Interviewer: The target is a DUF5335 family protein from Cyclobacteriaceae, and the sequence shown may be only one domain of it. The binder is a nanobody, and residues are numbered sequentially along each chain.

Target sequence: MGSRGKIENEHWQNKLKAFSSTNKGRMATIVALGMTIIENKAFNSVIYDPILKGNDLVLAVDGFVHMVNEPVEMYITQEFNDMVSILEILDQNGMTTFLKLL

Starting nanobody: QVQLQESGGGLVQAGGSLRLSCAASEHTYGINGMGWFRQAPGKEREFVAAIDFVLDKTYYADSVKGRFTISRDNAKRTQYLQMSSLKPEDTAVYYCAASRRWWYVDYRTGYDYWGQGTQVTVSS

Structure prediction before any mutation:
């Protein structure tokens, strides 16, 4: 059983801080531009800090950092039967980045 | 603009097999799900199969479950529909469809791009 929920923009920083703490160390796959760009790396953090770092979202896994410029919508999906968490980030160009945690 | 092109349709005897392919006109990044629909003469277009590129899950209409398999080429946003144990009632124009937004489990709707269709005819 699972659910997909939108995160309102004013909650992104705090929700991502909690998401990062809860999920640190889970195995991550990042899909961007419709392509798997990284697979099976340990998740470190996702940070949104617009005051200090501009309107960019920073995804960090072991040995790799990915940035999403100008995010406009964000969703978290939890699939409890498969034990999968997905962070979904839509940018201003209409492209979606997915962080999949297993 | 994504343009989808179906191929692999044709005439086949009942009990036979056929593989449909659906390719974008160019390499397109950002397609997150694809599906197949069909329409027989005088009937409404109906869902056949879908593949979710984010969850790597497939979905099938009850009428084709166990006989049809949808798959994709991970290097290209190209999907295939392998049809086996074909019946005369599978005769239809088959349409490929694609979505940029992730439809999540709502795989029957939300497709942004559609192909022109390929005819499949199953003779008895």
């Amino acid at each position: 059983m699972g659910s997909r929920g939108k995160i309102e923009n004013e909650h992104w920083q705090n929700k991502l801080k909690a998401f990062s703490s809860t999920n640190k160390g889970r195995m991550a796959t990042i899909v961007a531009l419709g392509m798997t760009i990284i697979e099976n790396k340990a998740f470190n953090s996702v940070i949104y800090d617009p005051i200090l770092k501009g309107n960019d979202l920073v995804l960090a896994v072991d040995g790799f950092v990915h940035m999403v410029n100008e995010p406009v919508e964000m969703y978290i999906t939890q699939e409890f039967n498969d034990m999968v968490s997905i962070l979904e980030i839509l940018d201003q160009n209409g492209m979606t980045t997915f962080l999949k945690l297993l | 603009q994504v343009q989808l092109q179906e191929s692999g349709g044709g005439l086949v005897q009942a009990g036979g097999s056929l593989r449909l392919s659906c390719a974008a006109s160019e390499h397109t990044y950002g397609i997150n799900g694809m599906g197949w629909f069909r329409q027989a003469p005088g009937k409404e277009r109906e869902f056949v199969a879908a593949i979710d590129f984010v969850l790597d899950k497939t979905y099938y209409a009850d009428s084709v479950k166990g006989r049809f398999t949808i798959s994709r080429d991970n290097a290209k946003r190209t999907q295939y529909l392998q049809m086996s144990s074909l019946k005369p009632e599978d005769t239809a124009v088959y349409y490929c469809a694609a979505s940029r937004r992730w439809w999540y489990v709502d795989y029957r709707t939300g497709y942004d791009y559609w192909g022109q269709g390929t005819q499949v005819t199953v003779s008895s």

Designer: Everything here, from the structures to the verdicts on binding, is computed: the designs are ranked from predicted complexes, not from laboratory measurements.

Interviewer: The first design carries one edit, N32Y, in CDR1. Is it an upgrade over the parent for binding?

Designer: No, it's a predicted downgrade, and a plain one, so the starting nanobody remains the parent. There, N32 rests against F98 of the target. With tyrosine, the model no longer places the binder reliably, so there are no new contacts to read. The ring is much bulkier than asparagine's side chain, but the contacts don't show whether that is the cause.

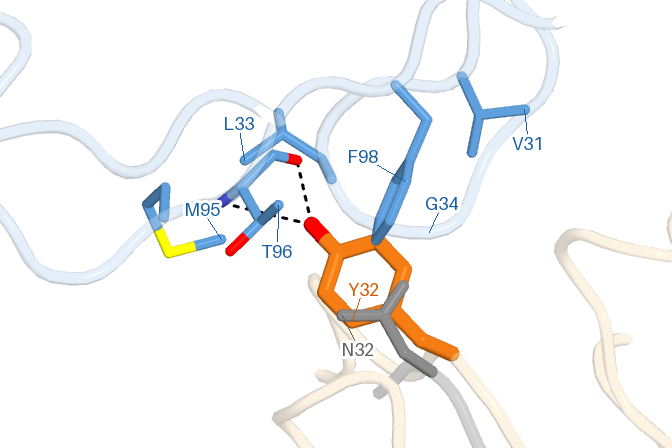
N32Y in close-up, with the old side chain in gray, the new one in orange and target residues, including L33, G34, T96 and F98, in blue. Dashes in these pictures mark polar contacts in a single prediction; only those that persist from model to model count as bonds in the text.

Interviewer: Next is Y104F, in CDR3, again on the starting nanobody. Would that be considered an affinity-maturing change?

Designer: No, the prediction is that it erodes affinity, plainly, and the parent stays. In the parent, Y104 lies against R4, T77 and E79 of the target and hydrogen-bonds to E79. Phenylalanine keeps the ring but has no hydroxyl, so it cannot make that bond. That is probably part of the loss, though the variant's own placement is too uncertain to show what replaces it.

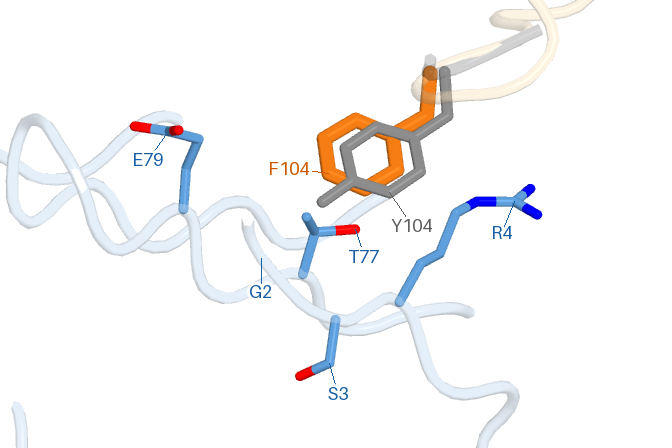
Y104F in close-up, with target residues S3, R4, T77 and E79.

Interviewer: Back to CDR1, with G30E. True or false: it would cost the binder some of its binding to the target?

Designer: False; it is predicted to gain binding, and G30E becomes the new parent. G30 has no side chain and only grazes L33, G34 and M95. E30 reaches L33, M95 and T96, and its side chain hydrogen-bonds to T96 twice over, to the backbone and to the side chain. The likely reason is simple: a polar, hydrogen-bonding group now sits where there was none.

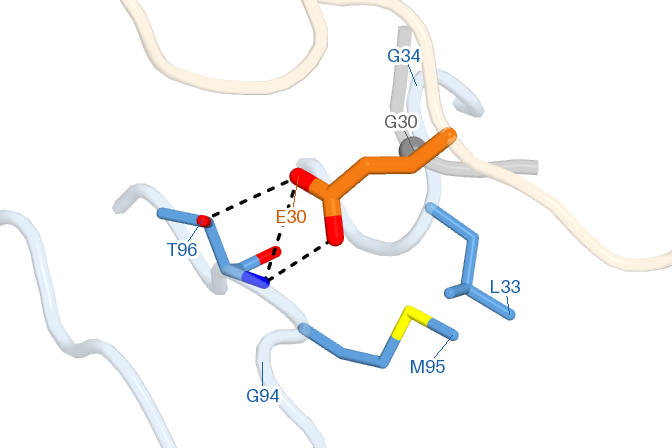
G30E in close-up, with target residues L33, G34, M95 and T96.

Interviewer: On that parent, position 104 changes to serine: Y104S. Is this variant predicted to bind the target more strongly?

Designer: No, it appears to bind far more weakly, and the G30E design stays as parent. In that design, Y104 touches S3, R4, T77 and E79, and hydrogen-bonds to E79 and to the backbone of S3. Serine still has a hydroxyl, but it is small and has no ring. The inference is that a hydroxyl alone can't do this job without the bulk that fills the space. The variant's pose is not reliable enough to say more.

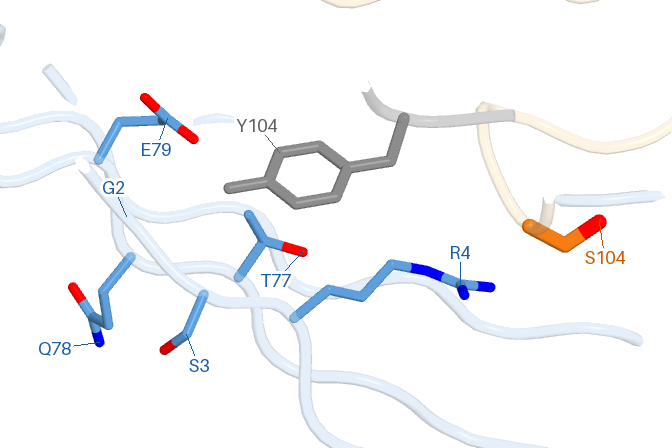
Y104S laid onto the earlier design's pose, with target residues S3, R4, T77 and E79.

Interviewer: In CDR2 there is L55Y. I'd welcome your opinion on whether it pushes the affinity of the binder up or down.

Designer: Down, and by a large margin in the predictions, so the parent is unchanged. L55 nestles against E79 and I86 of the target. Tyrosine is bigger and more polar than leucine, and the model finds no trustworthy placement for it. A poor fit in a spot that suits a compact, greasy side chain is a reasonable guess.

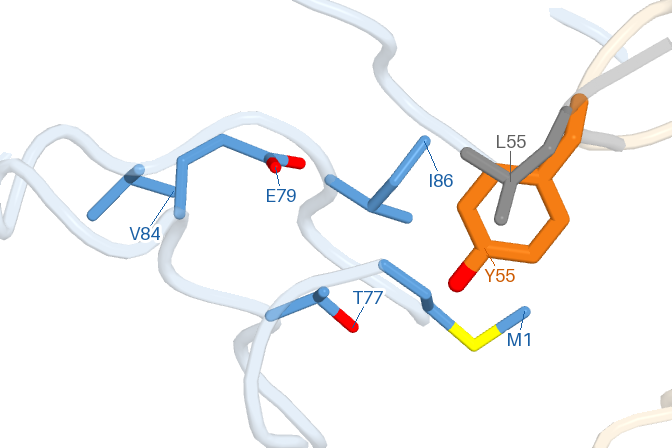
L55Y in close-up, with target residues T77, E79, V84 and I86.

Interviewer: R101K swaps one positively charged residue for another in CDR3. Is it an upgrade over the parent for binding?

Designer: No, it's a downgrade, predicted to be a large one, and the parent holds. R101 forms a salt bridge with E73 and lies along L90, despite sitting near R4, which carries the same charge. K101 keeps the charge but settles into no lasting contact with the target. Other contacts go too: L55 loses E79, and Y104 loses S3. Positive charge alone is evidently not enough in the model; arginine's larger head group may be what lets it hold on.

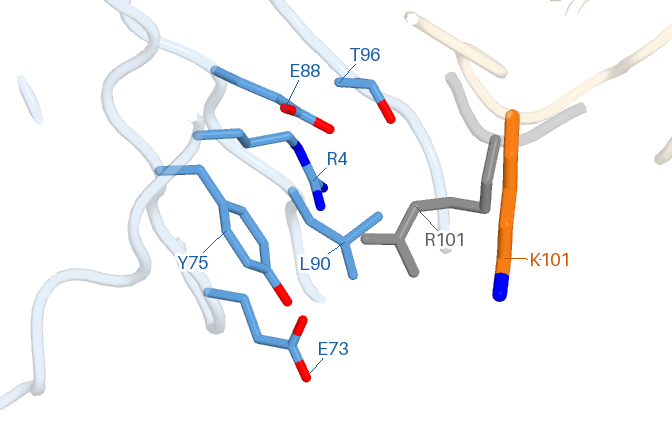
R101K in close-up, with target residues R4, E73, E88 and L90.

Interviewer: V54I, in CDR2, adds one carbon to a side chain. Would that be considered an affinity-maturing change?

Designer: Yes, it is predicted to mature affinity, and the design with G30E + V54I becomes the parent. The contacts hardly announce it. Both V54 and I54 sit against I86 and F98, and both hydrogen-bond through their own backbone to K100. The salt bridge from R101 to E73 even drops out of the model. The extra carbon may fill the greasy patch a little better, but that is an inference the contact list doesn't prove.

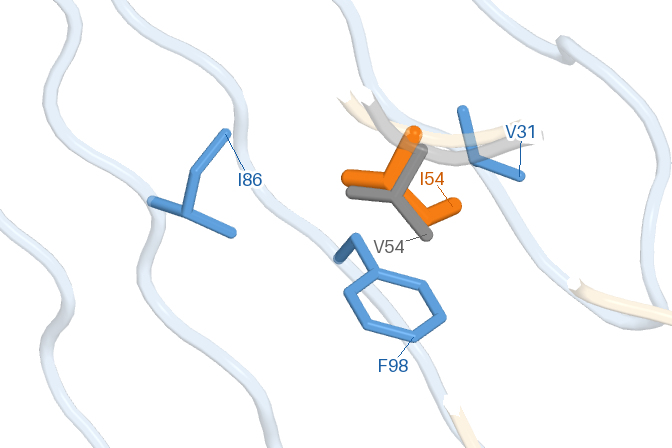
V54I in close-up, with target residues V31, I86 and F98.

Interviewer: Position 104 again, this time Y104M. True or false: it would cost the binder some of its binding to the target?

Designer: True, binding is lost in the predictions, and heavily, so the parent stays. Y104 still has its neighbors S3, R4, T77 and E79 and its two hydrogen bonds, to E79 and to the backbone of S3. Methionine is long and greasy but has neither the ring nor the hydroxyl. Losing the hydroxyl's bonds is the likeliest reason, though the uncertain placement of the variant leaves it open.

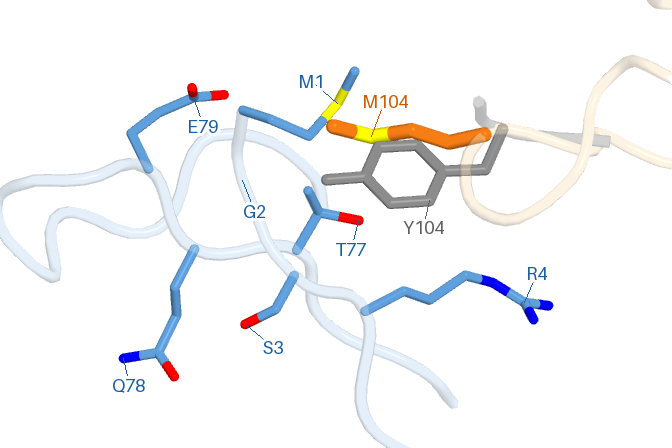
Y104M in close-up, with target residues S3, R4, T77 and E79.

Interviewer: Y104F returns, now on the parent with G30E + V54I. Is the variant predicted to bind the target more strongly?

Designer: No, it appears to bind far more weakly, and the parent stays. The same edit also lost on the starting nanobody. Here Y104 has a second hydrogen bond to lose, the one to the backbone of S3, besides the one to E79. Phenylalanine differs from tyrosine only by the missing hydroxyl, so this pair makes the best case that the hydroxyl matters.

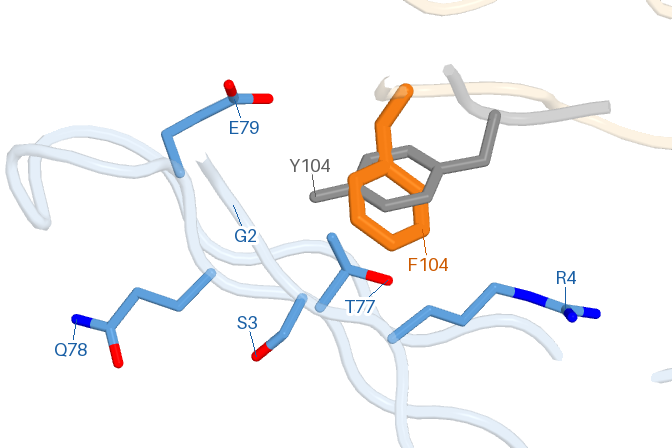
Y104F on the newer parent, with target residues S3, R4, T77 and E79.

Interviewer: L55Y also comes back on this parent. Does it push the affinity of the binder up or down?

Designer: Down, again by a large predicted margin, and nothing is carried forward. L55 is still in contact with E79 and I86, and the tyrosine variant still has no dependable pose. Having isoleucine next door at 54 doesn't make the larger ring any more welcome.

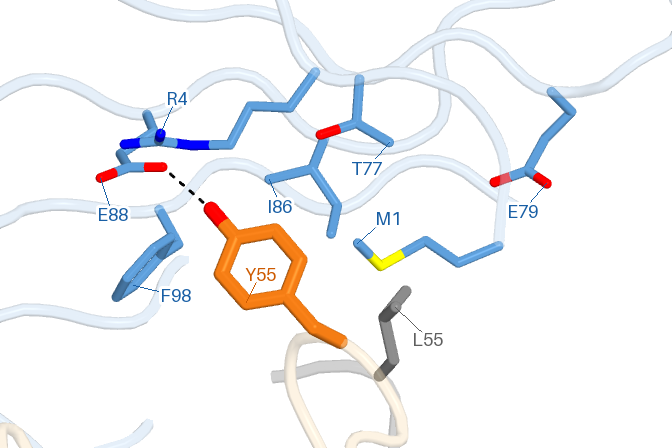
L55Y on the newer parent, with target residues T77, E79, I86 and F98.

Interviewer: V105R is in CDR3, just after Y104. Is it an upgrade over the parent for binding?

Designer: Yes, it's a predicted upgrade, and the parent now carries G30E + V54I + V105R. V105 has no lasting contact with the target, and R105 makes only a glancing one with M1 and G2. Elsewhere, the binder's R100 comes to lie against the target's M95. Those changes are thin, and they don't really explain the gain.

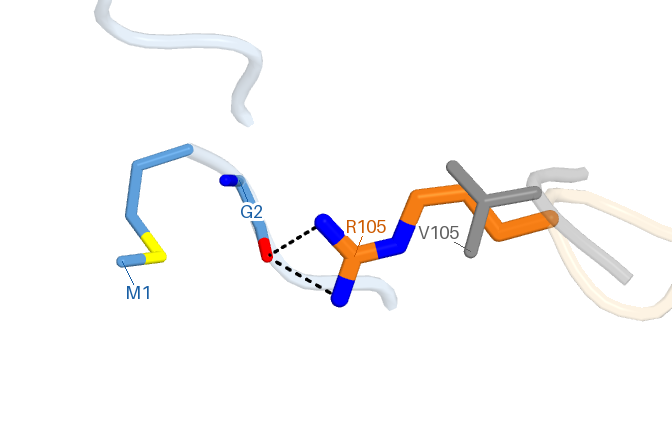
V105R in close-up, with target residues M1 and G2.

Interviewer: On that parent, R105G puts glycine at the same position. Would that be considered an affinity-maturing change?

Designer: No, it is predicted to erode affinity, plainly, and R105 stays. The slight touch on M1 and G2 disappears, as does the contact between R100 and M95. Glycine removes the whole side chain, so the result agrees with arginine being useful here, but how it helps remains unclear.

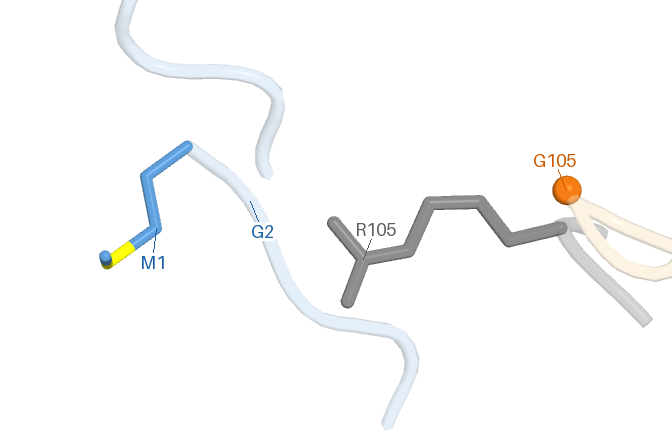
R105G in close-up, with target residues M1 and G2.

Interviewer: I54V restores the original valine at position 54. True or false: it would cost the binder some of its binding to the target?

Designer: True, the predictions say binding is lost, and the parent keeps I54. V54 has the same direct contacts as I54: I86, F98 and the backbone hydrogen bond to K100. The listed difference is again R100 leaving M95. Isoleucine is therefore favored over valine in both directions, which fits the idea of slightly better filling, even though the direct contacts look identical.

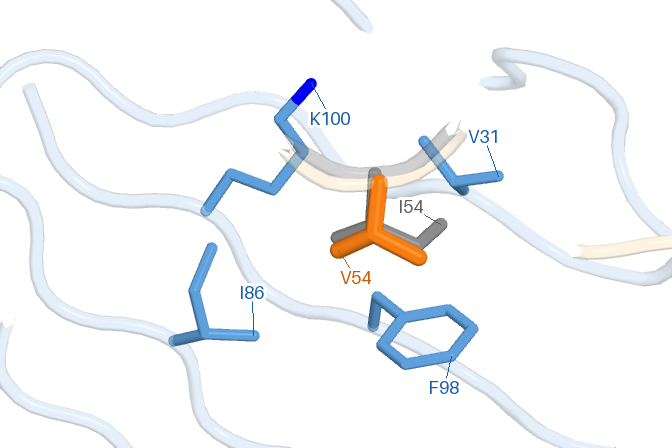
I54V in close-up, with target residues I86, F98 and K100.

Interviewer: N32Y reappears on the current parent. Is the variant predicted to bind the target more strongly?

Designer: No, it appears comparable, so the parent stays as it is. This time the tyrosine is placed: it touches G34, T96 and F98, and its side chain hydrogen-bonds to the backbone of G34 and T96. In exchange, E30 loses its contact with T96's side chain and the hydrogen bond to it, and R100 leaves M95. The new contacts seem to be paid for by old ones.

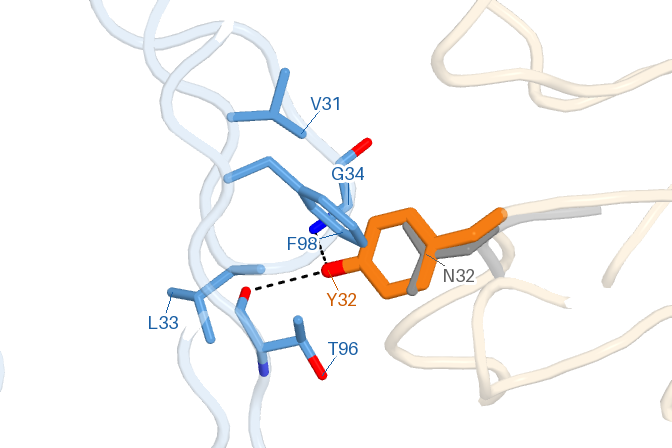
N32Y on the current parent, with target residues L33, G34, T96 and F98.

Interviewer: And L55Y on this same parent: up or down?

Designer: Down, and far down in the predictions; the parent keeps L55. The leucine sits against E79 and I86 as before, and tyrosine again gets no reliable placement. Across three parents the answer is the same, which supports a size or polarity mismatch without saying which.

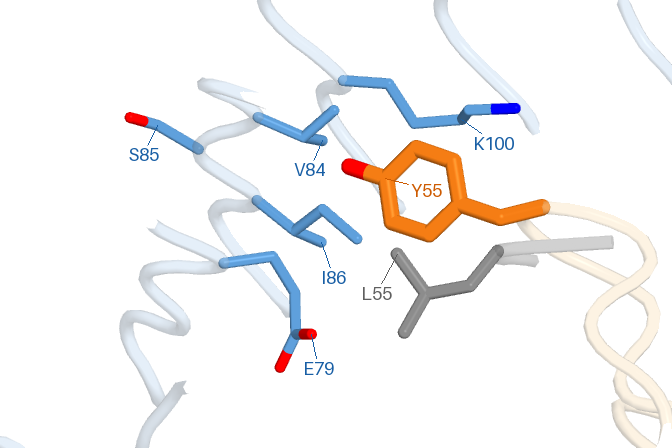
L55Y laid onto the earlier design's pose, with target residues E79, V84 and I86.

Interviewer: W102I, in CDR3, exchanges a large aromatic residue for a smaller greasy one. Is it an upgrade over the parent for binding?

Designer: No, it's a downgrade, predicted to be a large one, and the parent is unchanged. W102 spans R4, T77, I86 and F98 of the target. Isoleucine is greasy too, but much smaller and not aromatic, so it probably can't cover that much surface. The variant's pose is too uncertain to check.

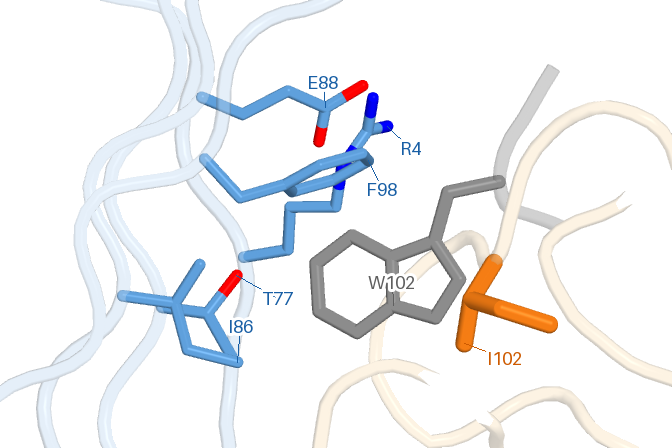
W102I in close-up, with target residues R4, T77, I86 and F98.

Interviewer: Which design ends up on top?

Designer: The one carrying G30E + V54I + V105R. It is predicted to bind far better than the starting nanobody, with moderate confidence in the modelled interface.

Final nanobody: QVQLQESGGGLVQAGGSLRLSCAASEHTYEINGMGWFRQAPGKEREFVAAIDFILDKTYYADSVKGRFTISRDNAKRTQYLQMSSLKPEDTAVYYCAASRRWWYRDYRTGYDYWGQGTQVTVSS

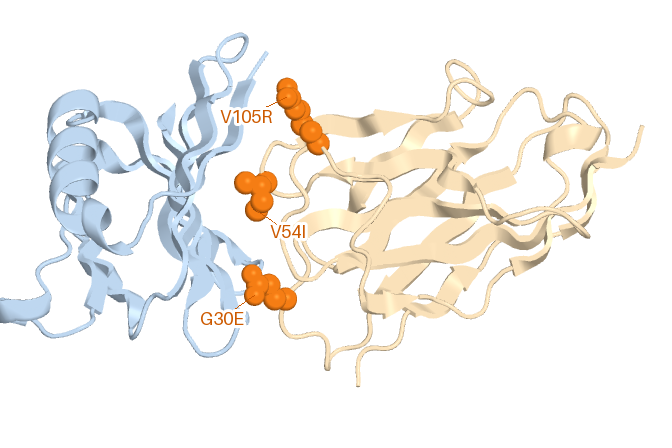
The whole final complex, with the target in pale blue, the binder in pale orange and the side chains changed from the start, at 30, 54 and 105, as orange spheres.

Interviewer: So what does this target want from a binder?

Designer: The predictions favor a greasy center with polar and charged contacts around it. For the center, they favor keeping W102 large and aromatic over T77, I86 and F98, leucine at 55 against E79 and I86, and isoleucine rather than valine at 54.

Around that, position 104 wants a tyrosine, ring and hydroxyl together: phenylalanine, serine and methionine all lose. Position 101 wants arginine, since lysine loses despite its charge; in the final model R101 pairs with E73 and E88. K57, never varied, pairs with E79 and D82, so a positive charge looks sensible there. At 30, glutamate gains over glycine by bonding to T96.

Two positions call for caution. Arginine at 105 is favored over valine and glycine, but its contacts are too slight to say why. Tyrosine at 32 loses on the starting nanobody and only breaks even later, so asparagine is the safer choice.

What to avoid is bulk at 55, shrinking 102, and trading away the hydroxyl at 104.